# Changes to a minibinder against PqqD

The target is coenzyme PQQ synthesis protein D (PqqD) from Nocardia.

Target sequence: MTPKQLADISVALQPHAVCRRTTSGLTMLFDRAKGVMYELNESASAIVELLSTDPMPVGQIVDTLCAQFEAPSEEIAADVQVFVDDFLEAGMLKTS

Starting binder sequence: GPEPEYIEDEDAFMRELEAAVAEGTEAAYRRLARKYNLSEREMYQYVGFFLAYQAHNRGESPAEVMREFRRVIYSQ

Co-folded model of the target and the binder:
């Protein structure tokens, strides 16, 4: 799947994904089905916060983070793509 | 594995989980599990997660807290 094709795909957190914002502002993610815990960095935390309310197209996630972070937009897009690919594979996200 | 059981009011559940962890007894955990129809595995997974979450908020190591919790519950 190309980056352009991925941008139009909506992703959502799986129902078994539990997220909790910590006092540091970062998010901890918990797979209640497998008992696996993830400590998320700043960009991953921001992505999960966007997804906590509704599914979102990957391209929209990228655009939203570009308004929030001062990194180059291509770097942000790559980070989002890696996050989405990894967490789809881990079973924490689904396409919708 | 099978799909986790539905928890109708997650905010209420998380508050009760916090209270059970604050009590810190097997009996408190099992009362929570009975109320929310959790398996023993799910019960310990939630307790472990919440302990790790609290550790993070205190500036402690979530991974170390989770490992110690697992050692305690699986050494029995």

Every structure and effect reported here comes from a computer prediction of the interface, not from measurement.

## Mutant 1: I7Q and H56R

Predicted binding after I7Q and H56R is weaker. In the binder, Ile7 in a loop becomes a polar glutamine, and His56 in helix 3 becomes a longer, positively charged arginine. Neither the starting design nor the mutant can be placed reliably on the target, so there are no contacts to explain the decline. Both changes are dropped.

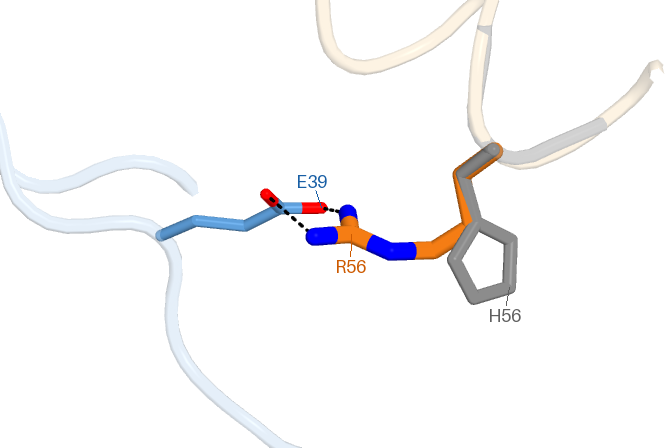
H56R near target Glu39, with the old binder laid onto the new pose, the old side chain in gray, the new one in orange and the target residue in blue. Only one of the repeated predictions is pictured each time, with dashes for its possible hydrogen bonds; the text goes by what most predictions agree on, which may be fewer bonds.

## Mutant 2: F50S and Y53W

Looking at F50S and Y53W, both in helix 3, the computed binding verdict is favorable. The binder now takes up a well-defined position on the target. Its Trp53 rests against target Arg20 and Met28 and hydrogen bonds to the backbone of Arg21, all strand residues. Tryptophan offers a broader ring than tyrosine, plus an NH that can donate a hydrogen bond, which plausibly suits these long side chains and the nearby backbone.

Binder Ser50 makes no consistent contact with the target, but this mutant cannot separate the two changes. Both are carried forward in the best design so far.

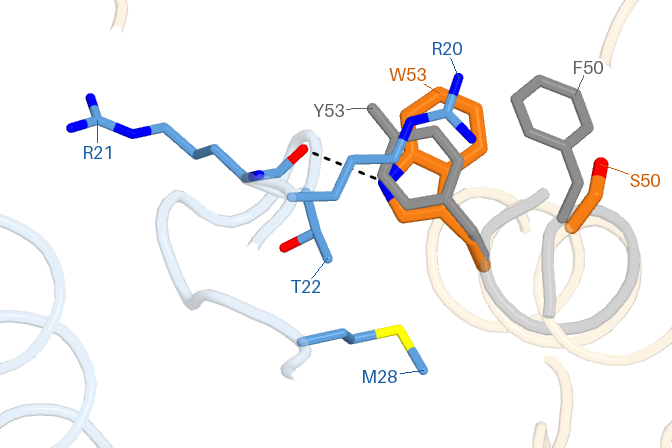
Y53W and F50S, with target Arg20, Arg21, Thr22 and Met28.

## Mutant 3: E42R

E42R is modelled as a probable impairment to binding. Binder Glu42, in helix 3, only grazes Arg32 in a target loop. The change turns a negative charge into a positive one beside that arginine, and the complex is no longer predicted with confidence. Repulsion between like charges is a reasonable inference. Glu42 stays.

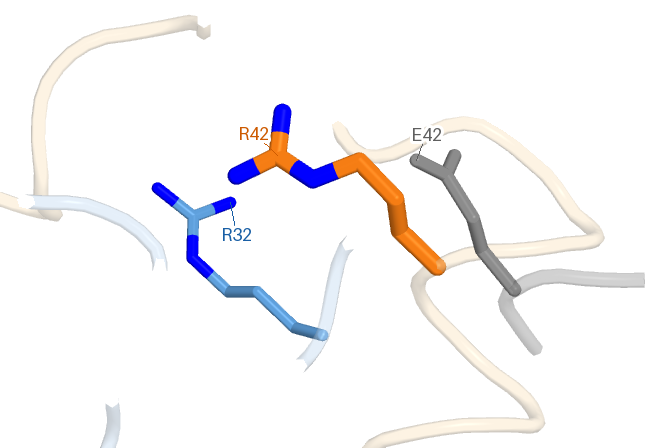
E42R beside target Arg32.

## Mutant 4: W53Y

The model suggests that W53Y leaves affinity for the target lower than before. This restores the binder's original tyrosine while keeping Ser50. With tryptophan, the position covers target Arg20 and Met28 and bonds to the Arg21 backbone; with tyrosine, the binder's placement is uncertain again. F50S alone therefore falls short of mutant 2, though it may still help alongside tryptophan. Trp53 is retained.

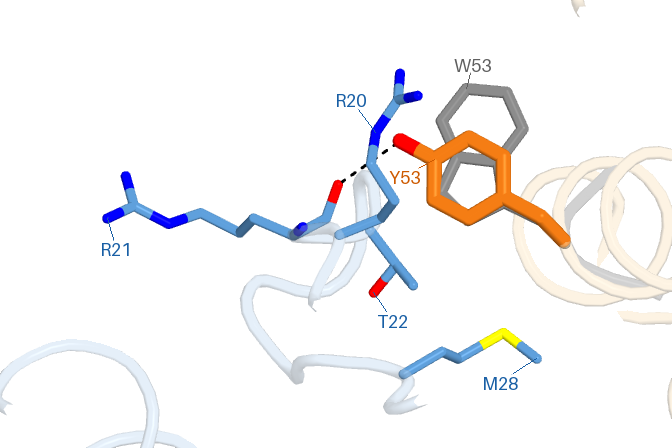
W53Y, with target Arg20, Arg21, Thr22 and Met28.

## Mutant 5: E18I

Judged against the best design so far, the E18I mutant's predicted hold on the target is far looser. Binder Glu18, in helix 1, lies against target Arg20 and forms a salt bridge with it. Isoleucine is branched and nonpolar, with no means of pairing with that charge, and no dependable binding mode emerges. Losing the salt bridge probably accounts for part of the drop. The change is discarded.

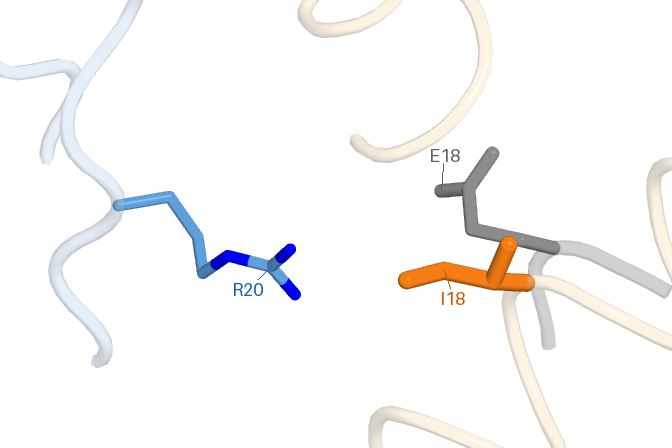
E18I next to target Arg20.

## Mutant 6: W53Q

Binding after W53Q is expected to be much weaker. Glutamine can still donate a hydrogen bond, but it lacks the flat surface that binder Trp53 lays over target Arg20 and Met28, and the mutant finds no clear position on the target. Together with the tyrosine result, this suggests that hydrogen bonding ability is insufficient here without the large ring. Trp53 stays.

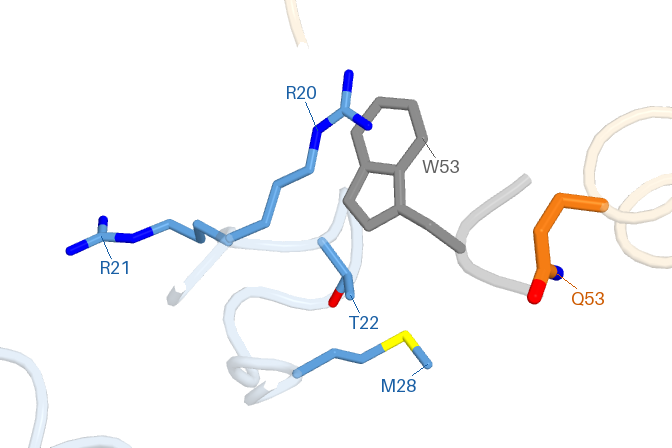
W53Q, with the mutant laid onto the earlier design's pose beside target Arg20, Arg21, Thr22 and Met28.

## Mutant 7: Y6M

For Y6M, the predicted binding verdict is neutral. Tyr6 sits in a binder loop and has no lasting contact with the target. The flexible methionine brushes target Pro15 and Arg32, but such glancing contact probably buries too little surface to matter. The best design so far keeps Tyr6.

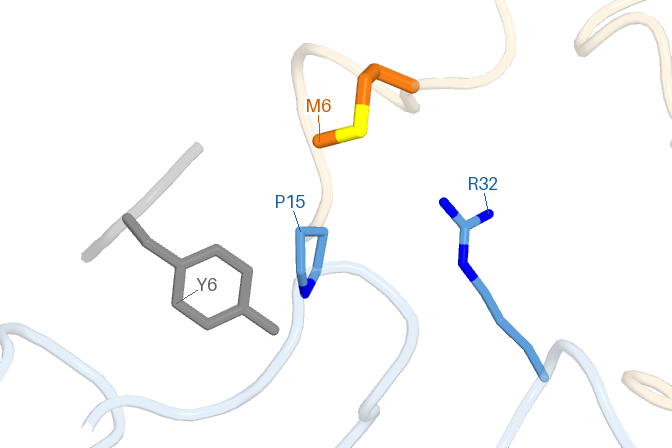
Y6M near target Pro15 and Arg32, with the old binder laid onto the new pose.

## Mutant 8: M66Q

M66Q is computed to be a probable improvement, and a large one. Binder Met66, in helix 4, leans on target Met37. Glutamine is of similar length and preserves that contact, while its amide adds a hydrogen bond to the Met37 backbone. The likely advantage is a polar partner for the backbone of this target strand, a role that methionine fills poorly.

Other contacts rearrange and may contribute. Binder Glu42 gains a salt bridge with target Arg32, and binder Val65 settles against target Met37 and Glu39. Meanwhile, binder His56 gives up hydrogen bonds to target Thr22 and Ser24, and binder Pro62 leaves target Met28. Gln66 joins Ser50 and Trp53 in the best design so far.

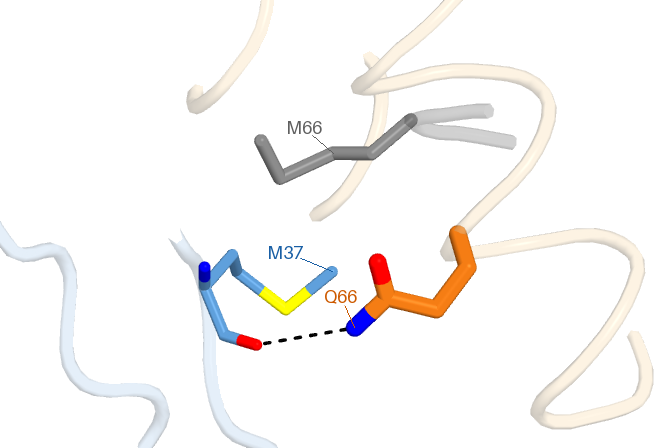
M66Q at target Met37, with the old binder laid onto the new pose.

## Mutant 9: E18F

According to the model, E18F leaves affinity lower than before. Phenylalanine at binder position 18 still lies against target Arg20, but the salt bridge is gone. An aromatic ring can interact favorably with arginine, yet here it seems a poor substitute for an opposite charge. Binder Gln45 also loses its hydrogen bond to the backbone of target Arg32, and binder Phe49 parts from target Leu29. Glu18 is kept.

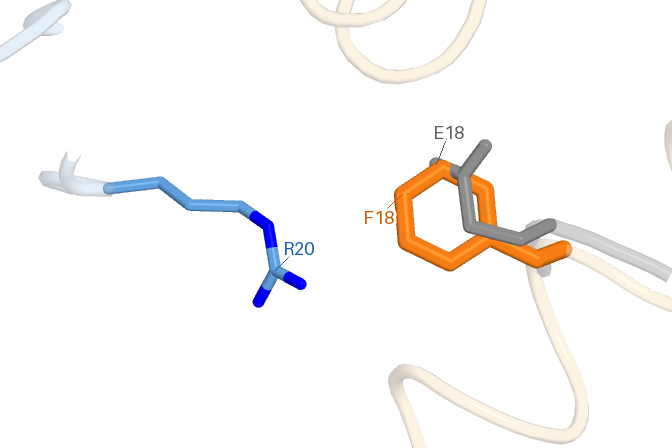
E18F next to target Arg20.

## Mutant 10: V65S and F69I

Compared with the best design so far, the mutant carrying V65S and F69I has a far looser modelled hold on the target. Both positions are in binder helix 4, where Val65 contacts target Met37 and Glu39, and Phe69 spreads over target Phe30, Gly35, Val36 and Met37.

Serine is smaller and more polar than valine, isoleucine lacks phenylalanine's ring, and the binder no longer docks convincingly. Poorer coverage of this largely nonpolar patch is a plausible cause, although the two changes cannot be weighed separately. Neither is kept.

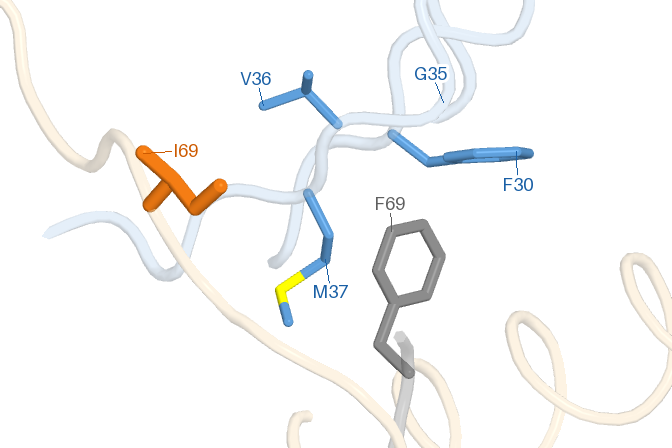
F69I, with the mutant laid onto the earlier design's pose beside target Phe30, Gly35, Val36 and Met37.

## Mutant 11: E18L

Computed binding after E18L is weaker. Where binder Glu18 pairs with target Arg20, leucine makes no stable contact, and binder Phe49 again loses touch with target Leu29. Isoleucine, phenylalanine and leucine all fall short of glutamate, which points to the missing negative charge as their shared problem. The contacts do not explain why isoleucine costs the most. Glu18 remains.

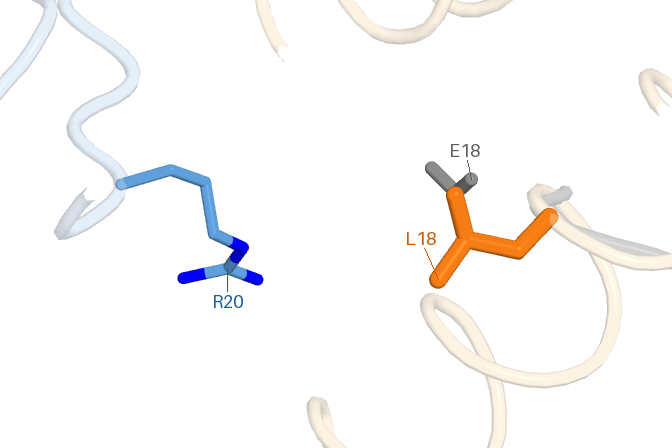
E18L next to target Arg20.

## Mutant 12: V65I

Looking at V65I, the predicted binding verdict is strongly unfavorable. Binder Val65 fits against target Met37 and Glu39. Isoleucine has the same branched, nonpolar character and just one more carbon, yet the arrangement of the complex becomes uncertain. There may be little spare room here, but without a trustworthy structure for the mutant, crowding is only a guess. Val65 stays.

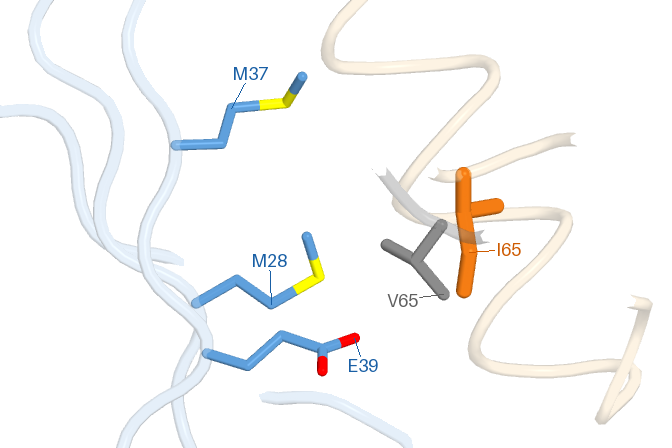
V65I, with target Met28, Met37 and Glu39.

## Mutant 13: Q45G

Q45G comes out of the prediction as a probable improvement, by a wide margin. Binder Gln45, in helix 3, rests on target Phe30 and hydrogen bonds to the backbone of target Arg32. Glycine, having no side chain, gives up that bond and only skims Phe30. However, the neighboring binder residue, Tyr46, now packs against that same ring.

One reading is that glutamine obstructs a better fit of the helix, so the space it frees is worth more than its own contacts, even though glycine usually makes helices less stable. Gly45 is carried forward with Ser50, Trp53 and Gln66.

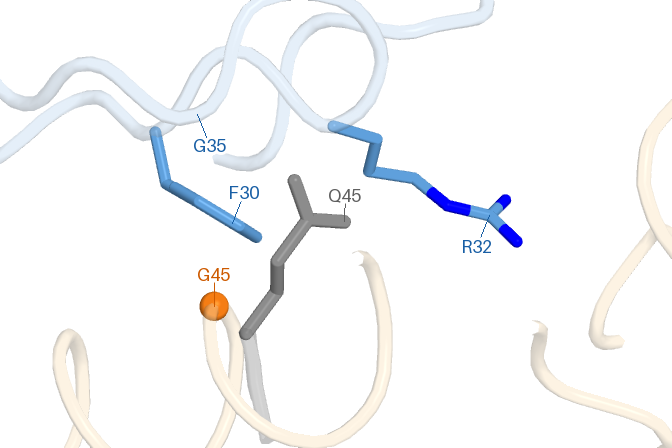
Q45G, with target Phe30, Arg32 and Gly35.

## Mutant 14: F49Y and V65L

The model suggests that F49Y and V65L leave affinity far lower than before. Binder Phe49, in helix 3, nestles among target Arg20, Met28, Leu29, Phe30 and Met37, and tyrosine brings a hydroxyl into this mostly nonpolar setting. Leucine enlarges binder position 65 beside target Met37 and Glu39, where isoleucine is already poorly tolerated. Either change, or both, could explain why the mutant has no reliable placement. Both are dropped.

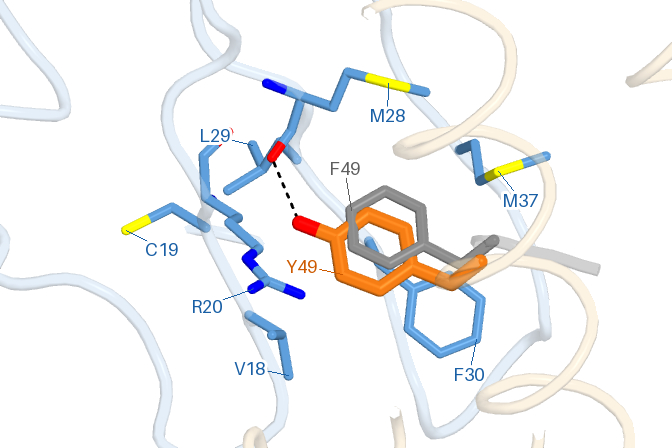
F49Y, with target Val18, Cys19, Arg20, Met28, Leu29, Phe30 and Met37.

## Mutant 15: P4T and F49K

With P4T and F49K, the expected hold on the target is much looser than that of the best design so far. Pro4, in a binder loop, has only marginal contact with target Arg32, whereas binder Phe49 sits in the hydrophobic patch around target Met28, Phe30 and Met37. The mutant yields no convincing complex. Trading that ring for a charged lysine, which is costly to bury, is the likelier cause, but P4T cannot be ruled out. Neither change is retained.

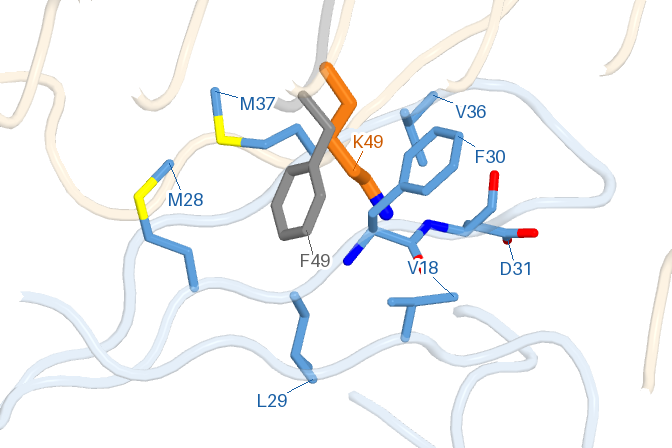
F49K, with the mutant laid onto the earlier design's pose beside target Val18, Met28, Leu29, Phe30, Asp31, Val36 and Met37.

## Mutant 16: Q66H

Predicted binding after Q66H is far weaker. Histidine still touches target Met37 but does not make the backbone hydrogen bond of binder Gln66, and the binder shifts. Its Val65 separates from target Glu39, and its Phe69 from target Phe30 and Gly35. New packing of binder Ile7 and Glu42 against target Arg32, and a hydrogen bond from binder His56 to target Thr22, do not compensate.

Methionine and histidine both contact Met37 without bonding to its backbone, and both trail glutamine, so that bond probably helps seat helix 4. Gln66 stays.

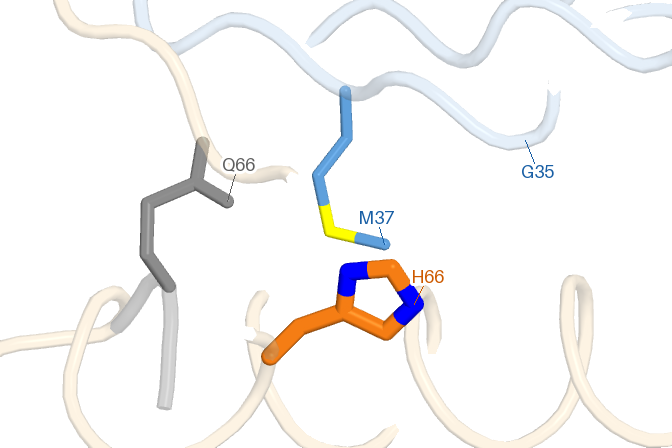
Q66H, with target Gly35 and Met37.

## Mutant 17: G45V

For G45V, the computed binding verdict is strongly unfavorable. Binder Gly45 hardly reaches target Phe30, while valine presses on Phe30, Arg32 and Gly35. Farther along helix 3, binder Trp53 loses contact with target Thr22. Valine and glutamine both touch more of the target than glycine yet fare much worse, suggesting that bulk here props the helix out of its best fit. Gly45 is kept.

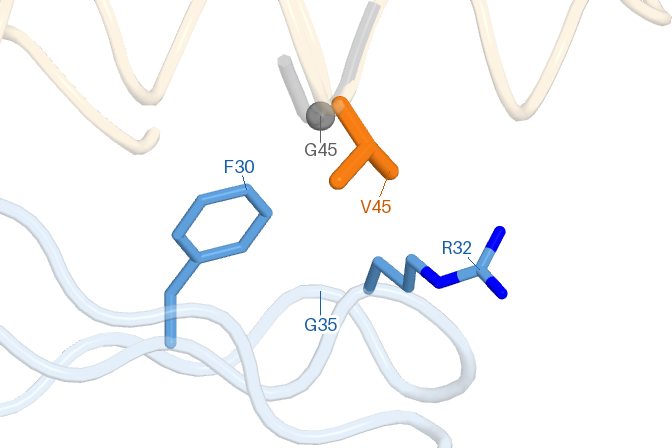
G45V, with target Phe30, Arg32 and Gly35.

## Final design

The best design overall is mutant 13, which carries Q45G, F50S, Y53W and M66Q and is predicted to bind far better than the starting design.

Final binder sequence: GPEPEYIEDEDAFMRELEAAVAEGTEAAYRRLARKYNLSEREMYGYVGFSLAWQAHNRGESPAEVQREFRRVIYSQ

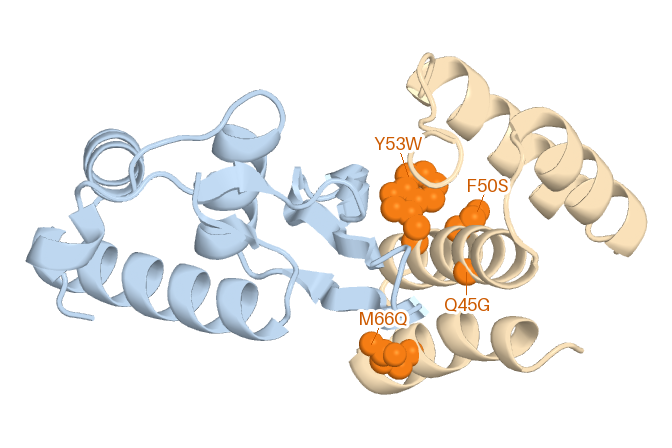
The whole final complex, with the target in pale blue, the binder in pale orange and the side chains that differ from the start as orange spheres.

## What this target wants from a binder

The predictions favor aromatic side chains laid across the target's strands. Binder Phe49 and Phe69 share the nonpolar surface around target Phe30 and Met37, and binder Tyr46 meets target Val18, Phe30 and Arg32. The case for these rings rests mainly on contacts, since none is changed alone. Evidence is more direct for binder Trp53, which covers target Arg20, Thr22 and Met28 and outperforms both tyrosine and glutamine.

They also favor hydrogen bonds to the target's backbone, notably from binder Trp53 to target Arg21 and from binder Gln66 to target Met37. Binder Arg41 and Asn57, both untested, bond to the backbone of target Ala33 and Thr23, respectively. Acidic side chains are preferred opposite the target's arginines, with binder Glu18 facing Arg20 and binder Glu42 facing Arg32. Size appears to matter at binder position 45, where glycine does best, and at 65, where valine does.

The predictions argue against nonpolar residues at binder position 18, a positive charge at 42, added bulk at 45 or 65, a smaller side chain at 53, and any residue at 66 that gives up the backbone hydrogen bond.